Researcher: How can a minibinder grip a site that mixes an exposed strand edge, greasy aromatic side chains and a charged loop? The target is a C-type lectin domain-containing protein from Clupeocephala.

Target sequence: ERPVTDQLHQPDCRERPVTDGWIYFSSSLYYVSTEKKSWTESRNDCRKRGSDLVIINSREEQNFINVWRKDQWIWIGLSDGETEGVWKWVDGSELITGFWGARQPDDYGDEDCVLCGYESDPLKNWADYPCDQQLVWICEKRI

Starting binder: MTVKEAYEKLKSLLENIEGNEIYEADYYEDEDGYIVLGFNFIFTYKGKSIEIEFLYLAYEDNLPSEEELEYVAEQLEETLKYQLQ

Backbone model:
């Protein structure tokens, strides 16, 4: 059976107020998905909306994302699929400082994509994870 | 729900946030066809204040329900409190 932290993986959808609009906050527009998709499919959905997967570059943005993801694990726009061990955001910039969870990233070769919400600490909850897993995602469009 | 009804509901919800002071609010359609519900406010919490521009964008044929707007206001308040901790 899963350990006590089992409650940190994505909860069931027993209570999920749905918003299908965009939220403008701090110079960006954000969209929180109501569906779950792989990292690549999530990115494609964001691109159809004129955006891309969220880039988290501040504590303030990390806190915003944690509130609006509620209790869900969500894809963010970070991966190391181009060069293993080199984390790059969807805009091509390299990660400088991440909000990684304990023992994350854990260096498994097939976990090339990053989710937010893996652990309960809102400033230490990123994890690398298999890109084909289906999660909620957040899109961002800078104004 | 009409655009005006959605706007008035969200405005009311934001006005009810303790410590929140809306000083400019409007709704309009932008050049991409989005209905924009827009608010500029000052939020005060635990002796600290922040000035925020908040917009909610949706197409007219997919306007939020009252429940969705209640969710939005709740999440916004929580975000603002985190901002000022």
């Amino acid at each position: 059976e899963r350990p006590v932290t089992d409650q940190l993986h994505q909860p069931d959808c027993r209570e999920r107020p749905v918003t299908d609009g965009w939220i403008y906050f701090s110079s960006s527009l954000y969209y929180v998905s109501t569906e779950k998709k792989s990292w690549t499919e999530s990115r494609n959905d964001c691109r159809k909306r004129g955006s891309d997967l969220v880039i988290i570059n501040s504590r303030e943005e990390q806190n915003f994302i944690n509130v609006w993801r509620k209790d869900q694990w969500i894809w963010i726009g970070l991966s190391d699929g181009e060069t293993e061990g080199v984390w790059k955001w969807v805009d091509g910039s390299e990660l400088i400082t991440g909000f990684w969870g304990a023992r994350q990233p854990d260096d498994y070769g097939d976990e090339d994509c990053v989710l937010c919400g893996y652990e309960s600490d809102p400033l230490k909850n990123w994890a690398d994870y298999p890109c084909d897993q289906q999660l909620v995602w957040i899109c961002e469009k800078r104004i | 729900m009409t655009v005006k009804e959605a706007y008035e509901k969200l405005k009311s919800l934001l006005e009810n946030i303790e410590g929140n002071e809306i000083y400019e609010a409007d709704y309009y359609e932008d050049e991409d066809g989005y209905i924009v519900l827009g608010f500029n406010f000052i939020f005060t919490y635990k002796g600290k204040s922040i000035e925020i521009e908040f917009l909610y964008l949706a197409y007219e044929d997919n306007l939020p329900s009252e429940e969705e707007l209640e969710y939005v206001a709740e999440q916004l308040e929580e975000t603002l409190k985190y901002q000022l901790q």

Modeller: It needs to satisfy backbone hydrogen bonds while covering the nonpolar surface. Initially, its third strand pairs with target Trp22 and Tyr24, and its second helix lies across target Phe25, Val67 and Trp68. All structures and binding changes here are computed, not observed. Each variant is compared with the template, the best design so far.

Researcher: Should Y71F+Q75S be avoided?

Modeller: No, predicted binding rises greatly, and this becomes the template. Binder Tyr71 only grazes target Pro17, Thr19, Trp68 and Lys70, whereas Phe71 settles against them and Val18. Binder Ser75 trades glutamine's hydrogen bond to the target Val67 backbone for one to Lys70, which also gains a salt bridge with binder Glu78. The helix may seat better, though neither substitution is isolated.

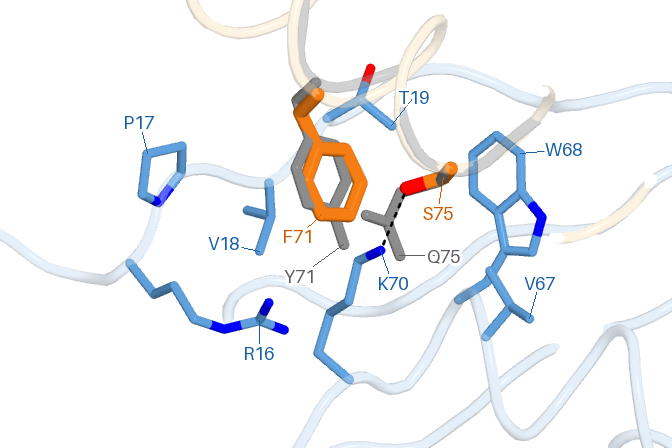
Y71F+Q75S near target Pro17, Thr19, Trp68 and Lys70, with old side chains gray, new ones orange and target residues blue. The close-ups each come from a single predicted structure, whose polar contacts are dashed; the text follows the consensus of the predictions, so the two can differ.

Researcher: Is binding lower or higher after F54M+E68M?

Modeller: Much lower, as modelled. Binder strand position 54 loses its ring's contact with target Ile23. Binder Met68 touches more of the target's Pro17–Asp20 loop, but binder Asn62 loses its hydrogen bond to that loop's Asp20. Either substitution could be responsible.

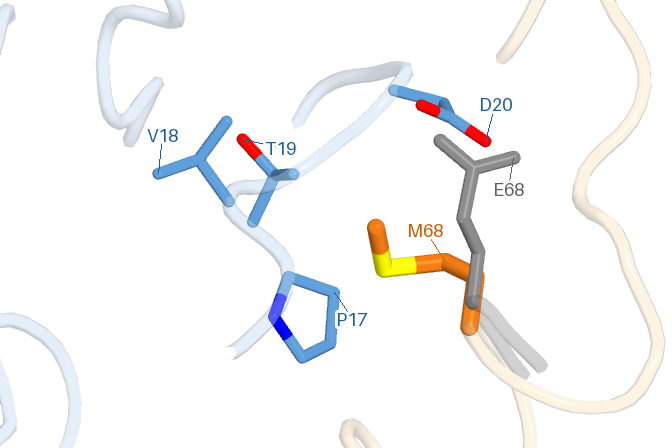
E68M beside target Pro17 to Asp20.

Researcher: If E68D+Q83M were the only difference from the template, would binding remain the same?

Modeller: No, it is predicted to fall sharply. Binder Asp68 still meets target Thr19. Further along the helix, binder Met83 keeps target Phe25 but loses Glu60, and binder Leu76 leaves Phe25. These modest shifts don't fully explain the drop.

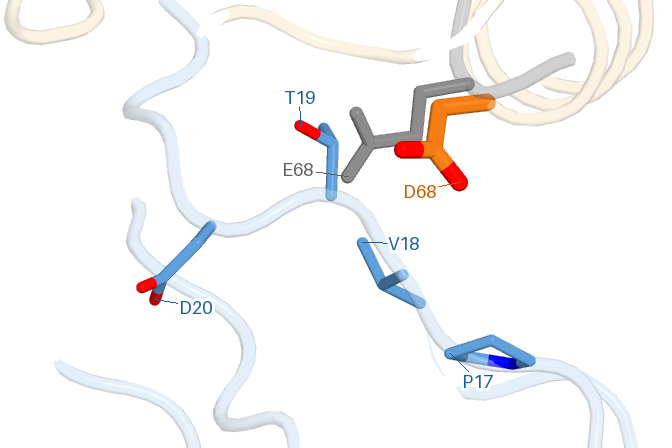
E68D beside target Thr19 and Asp20.

Researcher: What is the expected outcome of Y82L?

Modeller: Probably improved binding, and it joins the template. Near the binder's helix end, Tyr82 rests against target Asn63 and Val67, while leucine merely brushes them. Perhaps leucine suits the helix better; the contacts alone don't explain the gain.

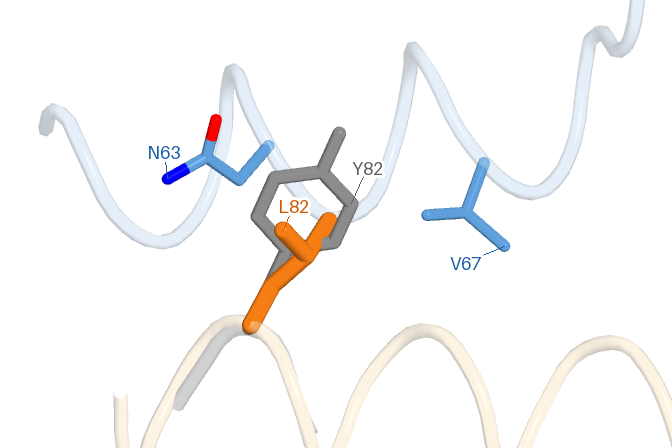
Y82L beside target Asn63 and Val67.

Researcher: Is the binder improved by N62R?

Modeller: It appears not; predicted binding is about the same, so the template stays. This binder loop position exchanges a hydrogen bond with target Asp20 for a salt bridge. Competition from water may offset the added attraction.

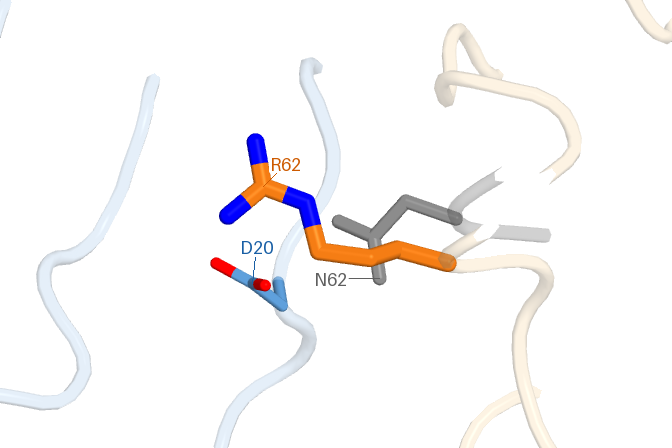
N62R beside target Asp20.

Researcher: Should D26E+T79V be avoided?

Modeller: Yes, modelled binding drops steeply. Binder position 26, in the first strand, has no lasting target contact either way. Binder Val79 keeps target Phe25 and Phe64 and adds Val67, but lacks the hydroxyl with which threonine hydrogen-bonds to target Trp68. That loss is the likelier cause.

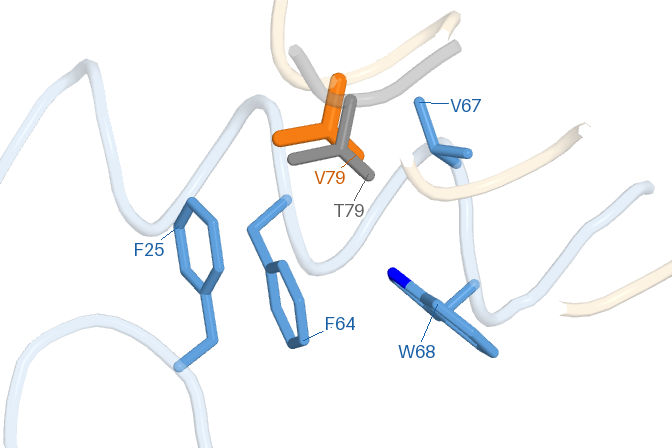
T79V among target Phe25, Phe64, Val67 and Trp68.

Researcher: Is binding lower or higher after Y34M+E78K?

Modeller: Neither; the prediction is essentially unchanged, and the template stands. In the binder's second strand, Met34 largely gives up tyrosine's contact with target Trp22. Binder Lys78 still meets target Val67, but Lys70 loses its bonds to binder positions 75 and 78, suggesting they are dispensable.

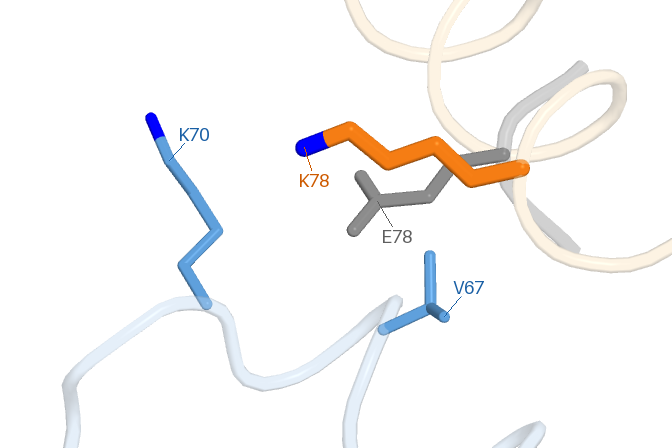
E78K beside target Val67 and Lys70.

Researcher: With only L57I+E78F changed, would binding remain the same?

Modeller: No, computed binding decreases greatly. Binder Ile57 keeps its backbone bond to target Trp22 but loses Leu29, and binder Tyr34 leaves Trp22. Binder Phe78 forfeits the salt bridge to target Lys70. The previous variant tolerates that loss, so isoleucine's branching or phenylalanine's bulk is more suspect.

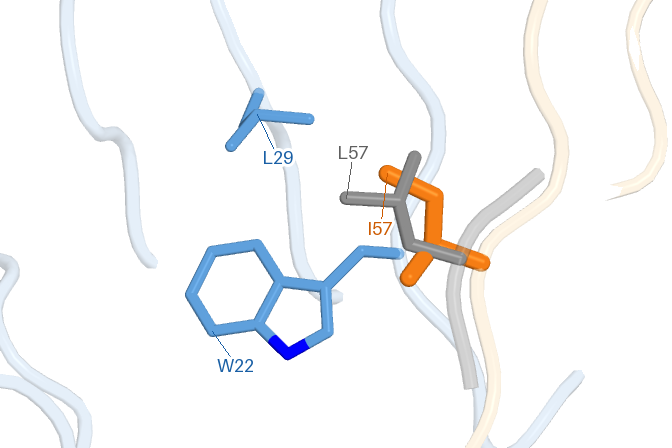
L57I beside target Trp22 and Leu29.

Researcher: What is the expected outcome of E68Y+V72W?

Modeller: Probably much weaker binding, with no reliable placement of the binder. In the template, binder Glu68 hydrogen-bonds to the target Asp20 backbone, and binder Val72 nestles among target Thr19, Ile23 and Trp68. Large rings may not fit there, but the new contacts are unknown.

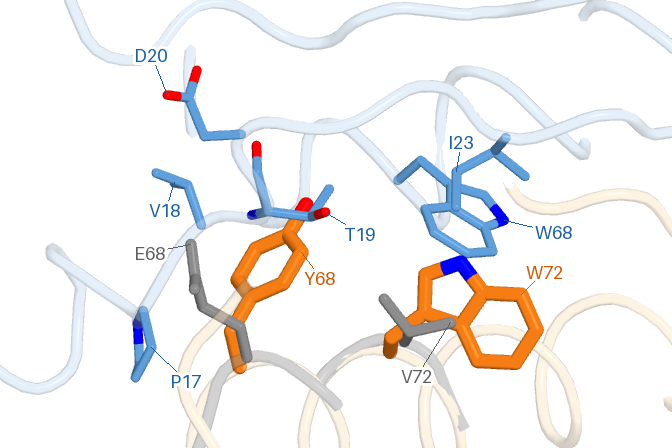
E68Y+V72W laid onto the earlier design's pose, near target Thr19, Asp20, Ile23 and Trp68.

Researcher: Is the binder improved by L55A+A58F?

Modeller: It appears so in the prediction, and both enter the template. Binder Ala55 gives up side-chain contact with target Tyr24 but keeps the backbone bond. Position 58, in the same strand, has no persistent target contact before or after. Binder Tyr56 and Asn62 gain hydrogen bonds to the target Asp20 backbone, so the strand may settle more favorably, through either substitution.

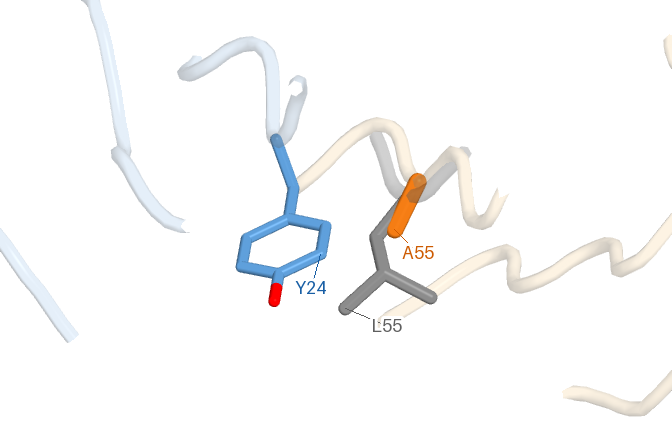
L55A beside target Tyr24.

Researcher: Should Y34E+I52R be avoided?

Modeller: Not necessarily; it is predicted to be neutral, leaving the template in place. Binder Glu34 loses tyrosine's hydrogen bond and most of its contact with target Trp22. Binder Arg52 meets target Phe25 as isoleucine does, plausibly through its hydrocarbon stem.

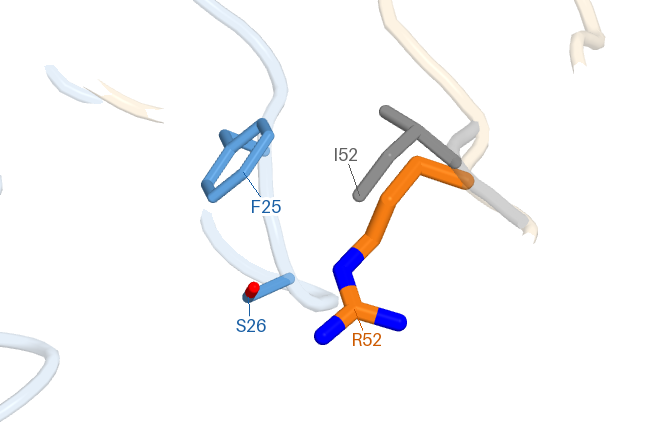
I52R beside target Phe25 and Ser26.

Researcher: Is binding lower or higher after Y56W+L82V?

Modeller: Lower, in the model. Binder Tyr56 lies against target Thr19 and Gly21 through Ile23, and hydrogen-bonds to the Asp20 and Gly21 backbone. Tryptophan retains only Ile23. Binder Val82 still touches target Asn63, so losing tyrosine's fit seems the likelier cause.

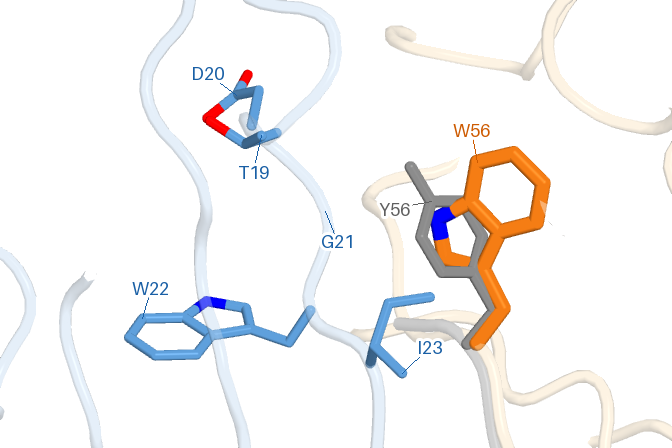
Y56W beside target Thr19 to Ile23.

Researcher: If A55F+T79V were the only difference, would binding remain the same?

Modeller: No, predicted binding decreases. Binder Phe55 restores side-chain contact with target Tyr24, but binder Tyr56 loses its bond to target Asp20. Binder Val79 again cannot hydrogen-bond to target Trp68. That repetition points toward threonine's hydroxyl, although T79V never appears alone.

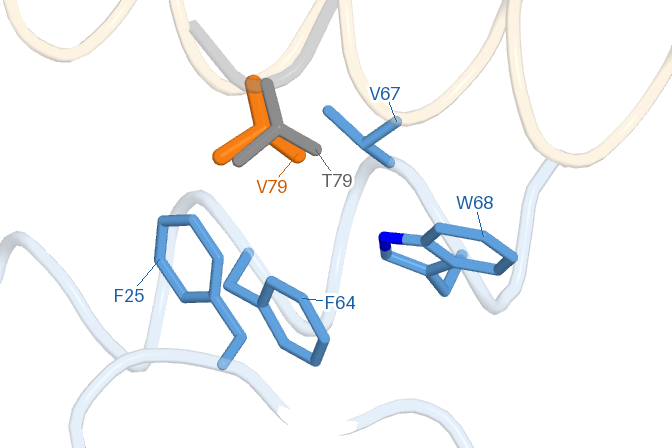
T79V among target Phe25, Phe64, Val67 and Trp68.

Researcher: What is the expected outcome of F71Y+E78R?

Modeller: Probably unchanged binding, so the template holds. Binder Tyr71 keeps target Pro17, Thr19 and Lys70 and adds a hydrogen bond to the Trp68 backbone. Binder Arg78 keeps target Val67 without the salt bridge. Either ring seems acceptable at 71 here, unless the effects cancel.

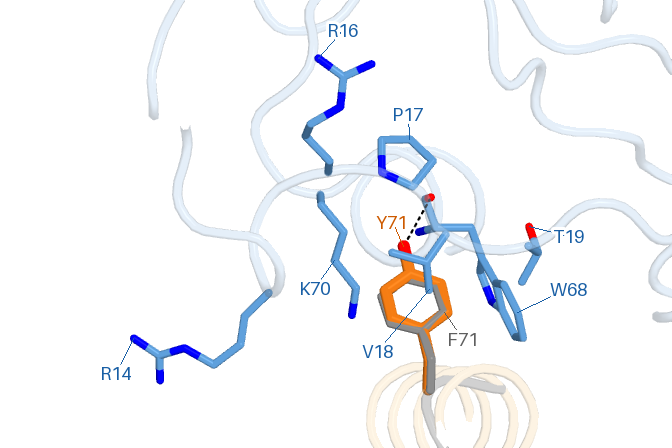
F71Y near target Pro17, Thr19, Trp68 and Lys70.

Researcher: Is the binder improved by Q83F?

Modeller: It appears not; computed binding hardly moves, and the template keeps glutamine. Binder Phe83 retains target Phe25 and adds Glu60, while binder Glu53 leaves target Tyr24. Extra aromatic surface at the helix end seems to offer little.

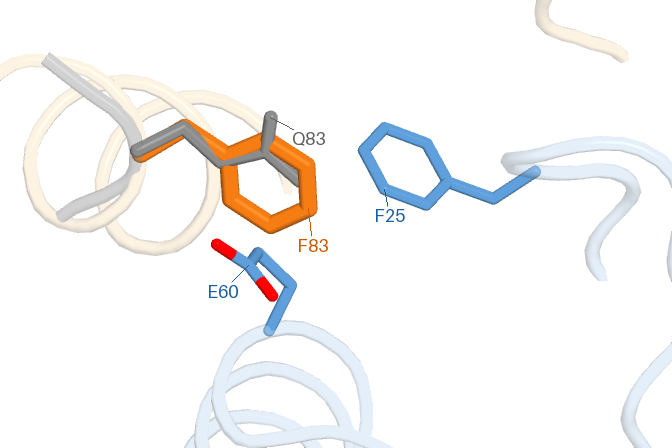
Q83F beside target Phe25 and Glu60.

Researcher: Should D32A+L80V be avoided?

Modeller: Not necessarily; it is modelled as neutral and isn't carried forward. Binder loop position 32 makes no sustained target contact either way. The shorter binder Val80 scarcely reaches target Phe25, which neighboring binder residues may cover sufficiently.

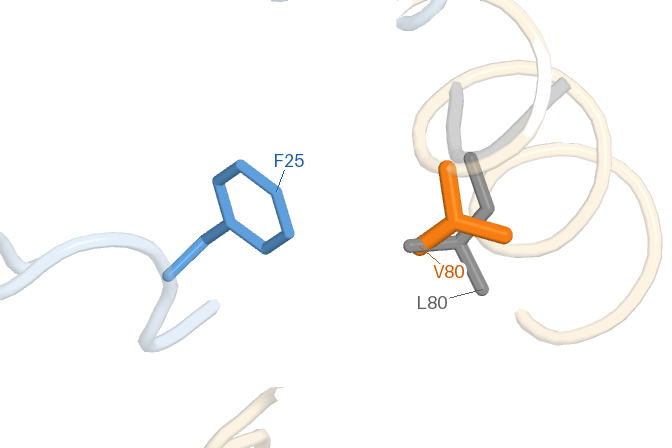
L80V beside target Phe25.

Researcher: Is binding lower or higher after N40S+S75L?

Modeller: Neither, by prediction, so the template remains. Binder strand position 40 stays out of regular contact. Binder Leu75 replaces serine's hydrogen bond to target Lys70 with packing against Val67, Trp68 and Lys70, and binder Glu78 loses its salt bridge. Nonpolar contact may compensate for the polar losses.

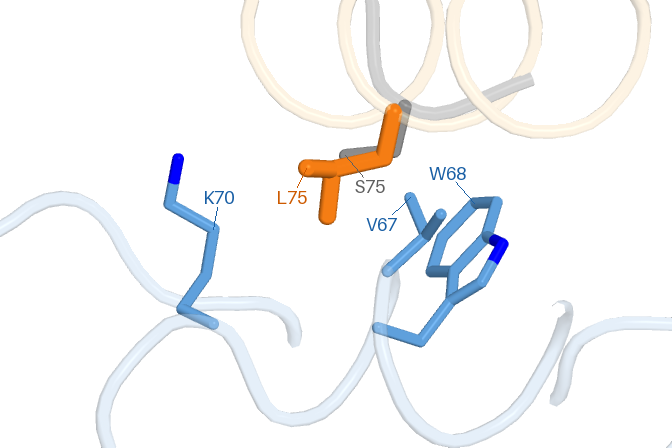
S75L among target Val67, Trp68 and Lys70.

Researcher: With only E53R+L76I changed, would binding remain the same?

Modeller: No, predicted binding decreases and the binder sits differently. Binder position 53 leaves target Tyr24 for a backbone bond with Trp22, while binder position 76 moves from target Phe25 to Trp22. The strand pairing appears to shift, and either substitution could drive that.

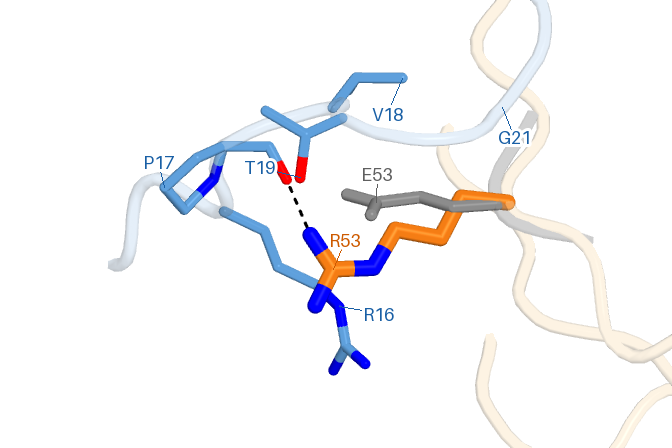
E53R with the old binder laid onto the new pose, near target Arg16 to Thr19 and Gly21.

Researcher: Which design is best overall?

Modeller: The one carrying L55A+A58F+Y71F+Q75S+Y82L. It is predicted to bind far better than the start, with a confidently modelled interface.

Final binder: MTVKEAYEKLKSLLENIEGNEIYEADYYEDEDGYIVLGFNFIFTYKGKSIEIEFAYLFYEDNLPSEEELEFVAESLEETLKLQLQ

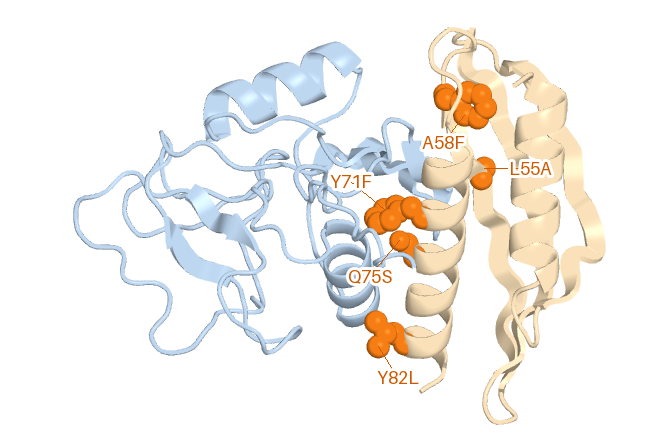
The final complex, with the target pale blue, the binder pale orange and side chains that differ from the start as orange spheres.

Researcher: So what does this target want from a binder?

Modeller: The predictions favor a paired strand beside a closely fitted helix. In the strand, binder Ala55 and Leu57 make backbone bonds to target Tyr24 and Trp22, Phe54 covers target Ile23, and Tyr56 offers a ring and hydroxyl to the target loop. Along the binder's helix, they favor Glu68 by that loop, an aromatic at 71, compact Val72 against target Trp68, Leu76 against target Phe25, Thr79's hydroxyl for target Trp68, and leucine over tyrosine at 82.

Binder positions 34, 52, 62, 75 and 80 look more tolerant, and salt bridges to target Asp20 or Lys70 seem optional. The predictions argue against large rings at binder 68 and 72 together, tryptophan at 56, valine at 79, and pairs that disturb the strand's fit, though these warnings all rest on combined substitutions.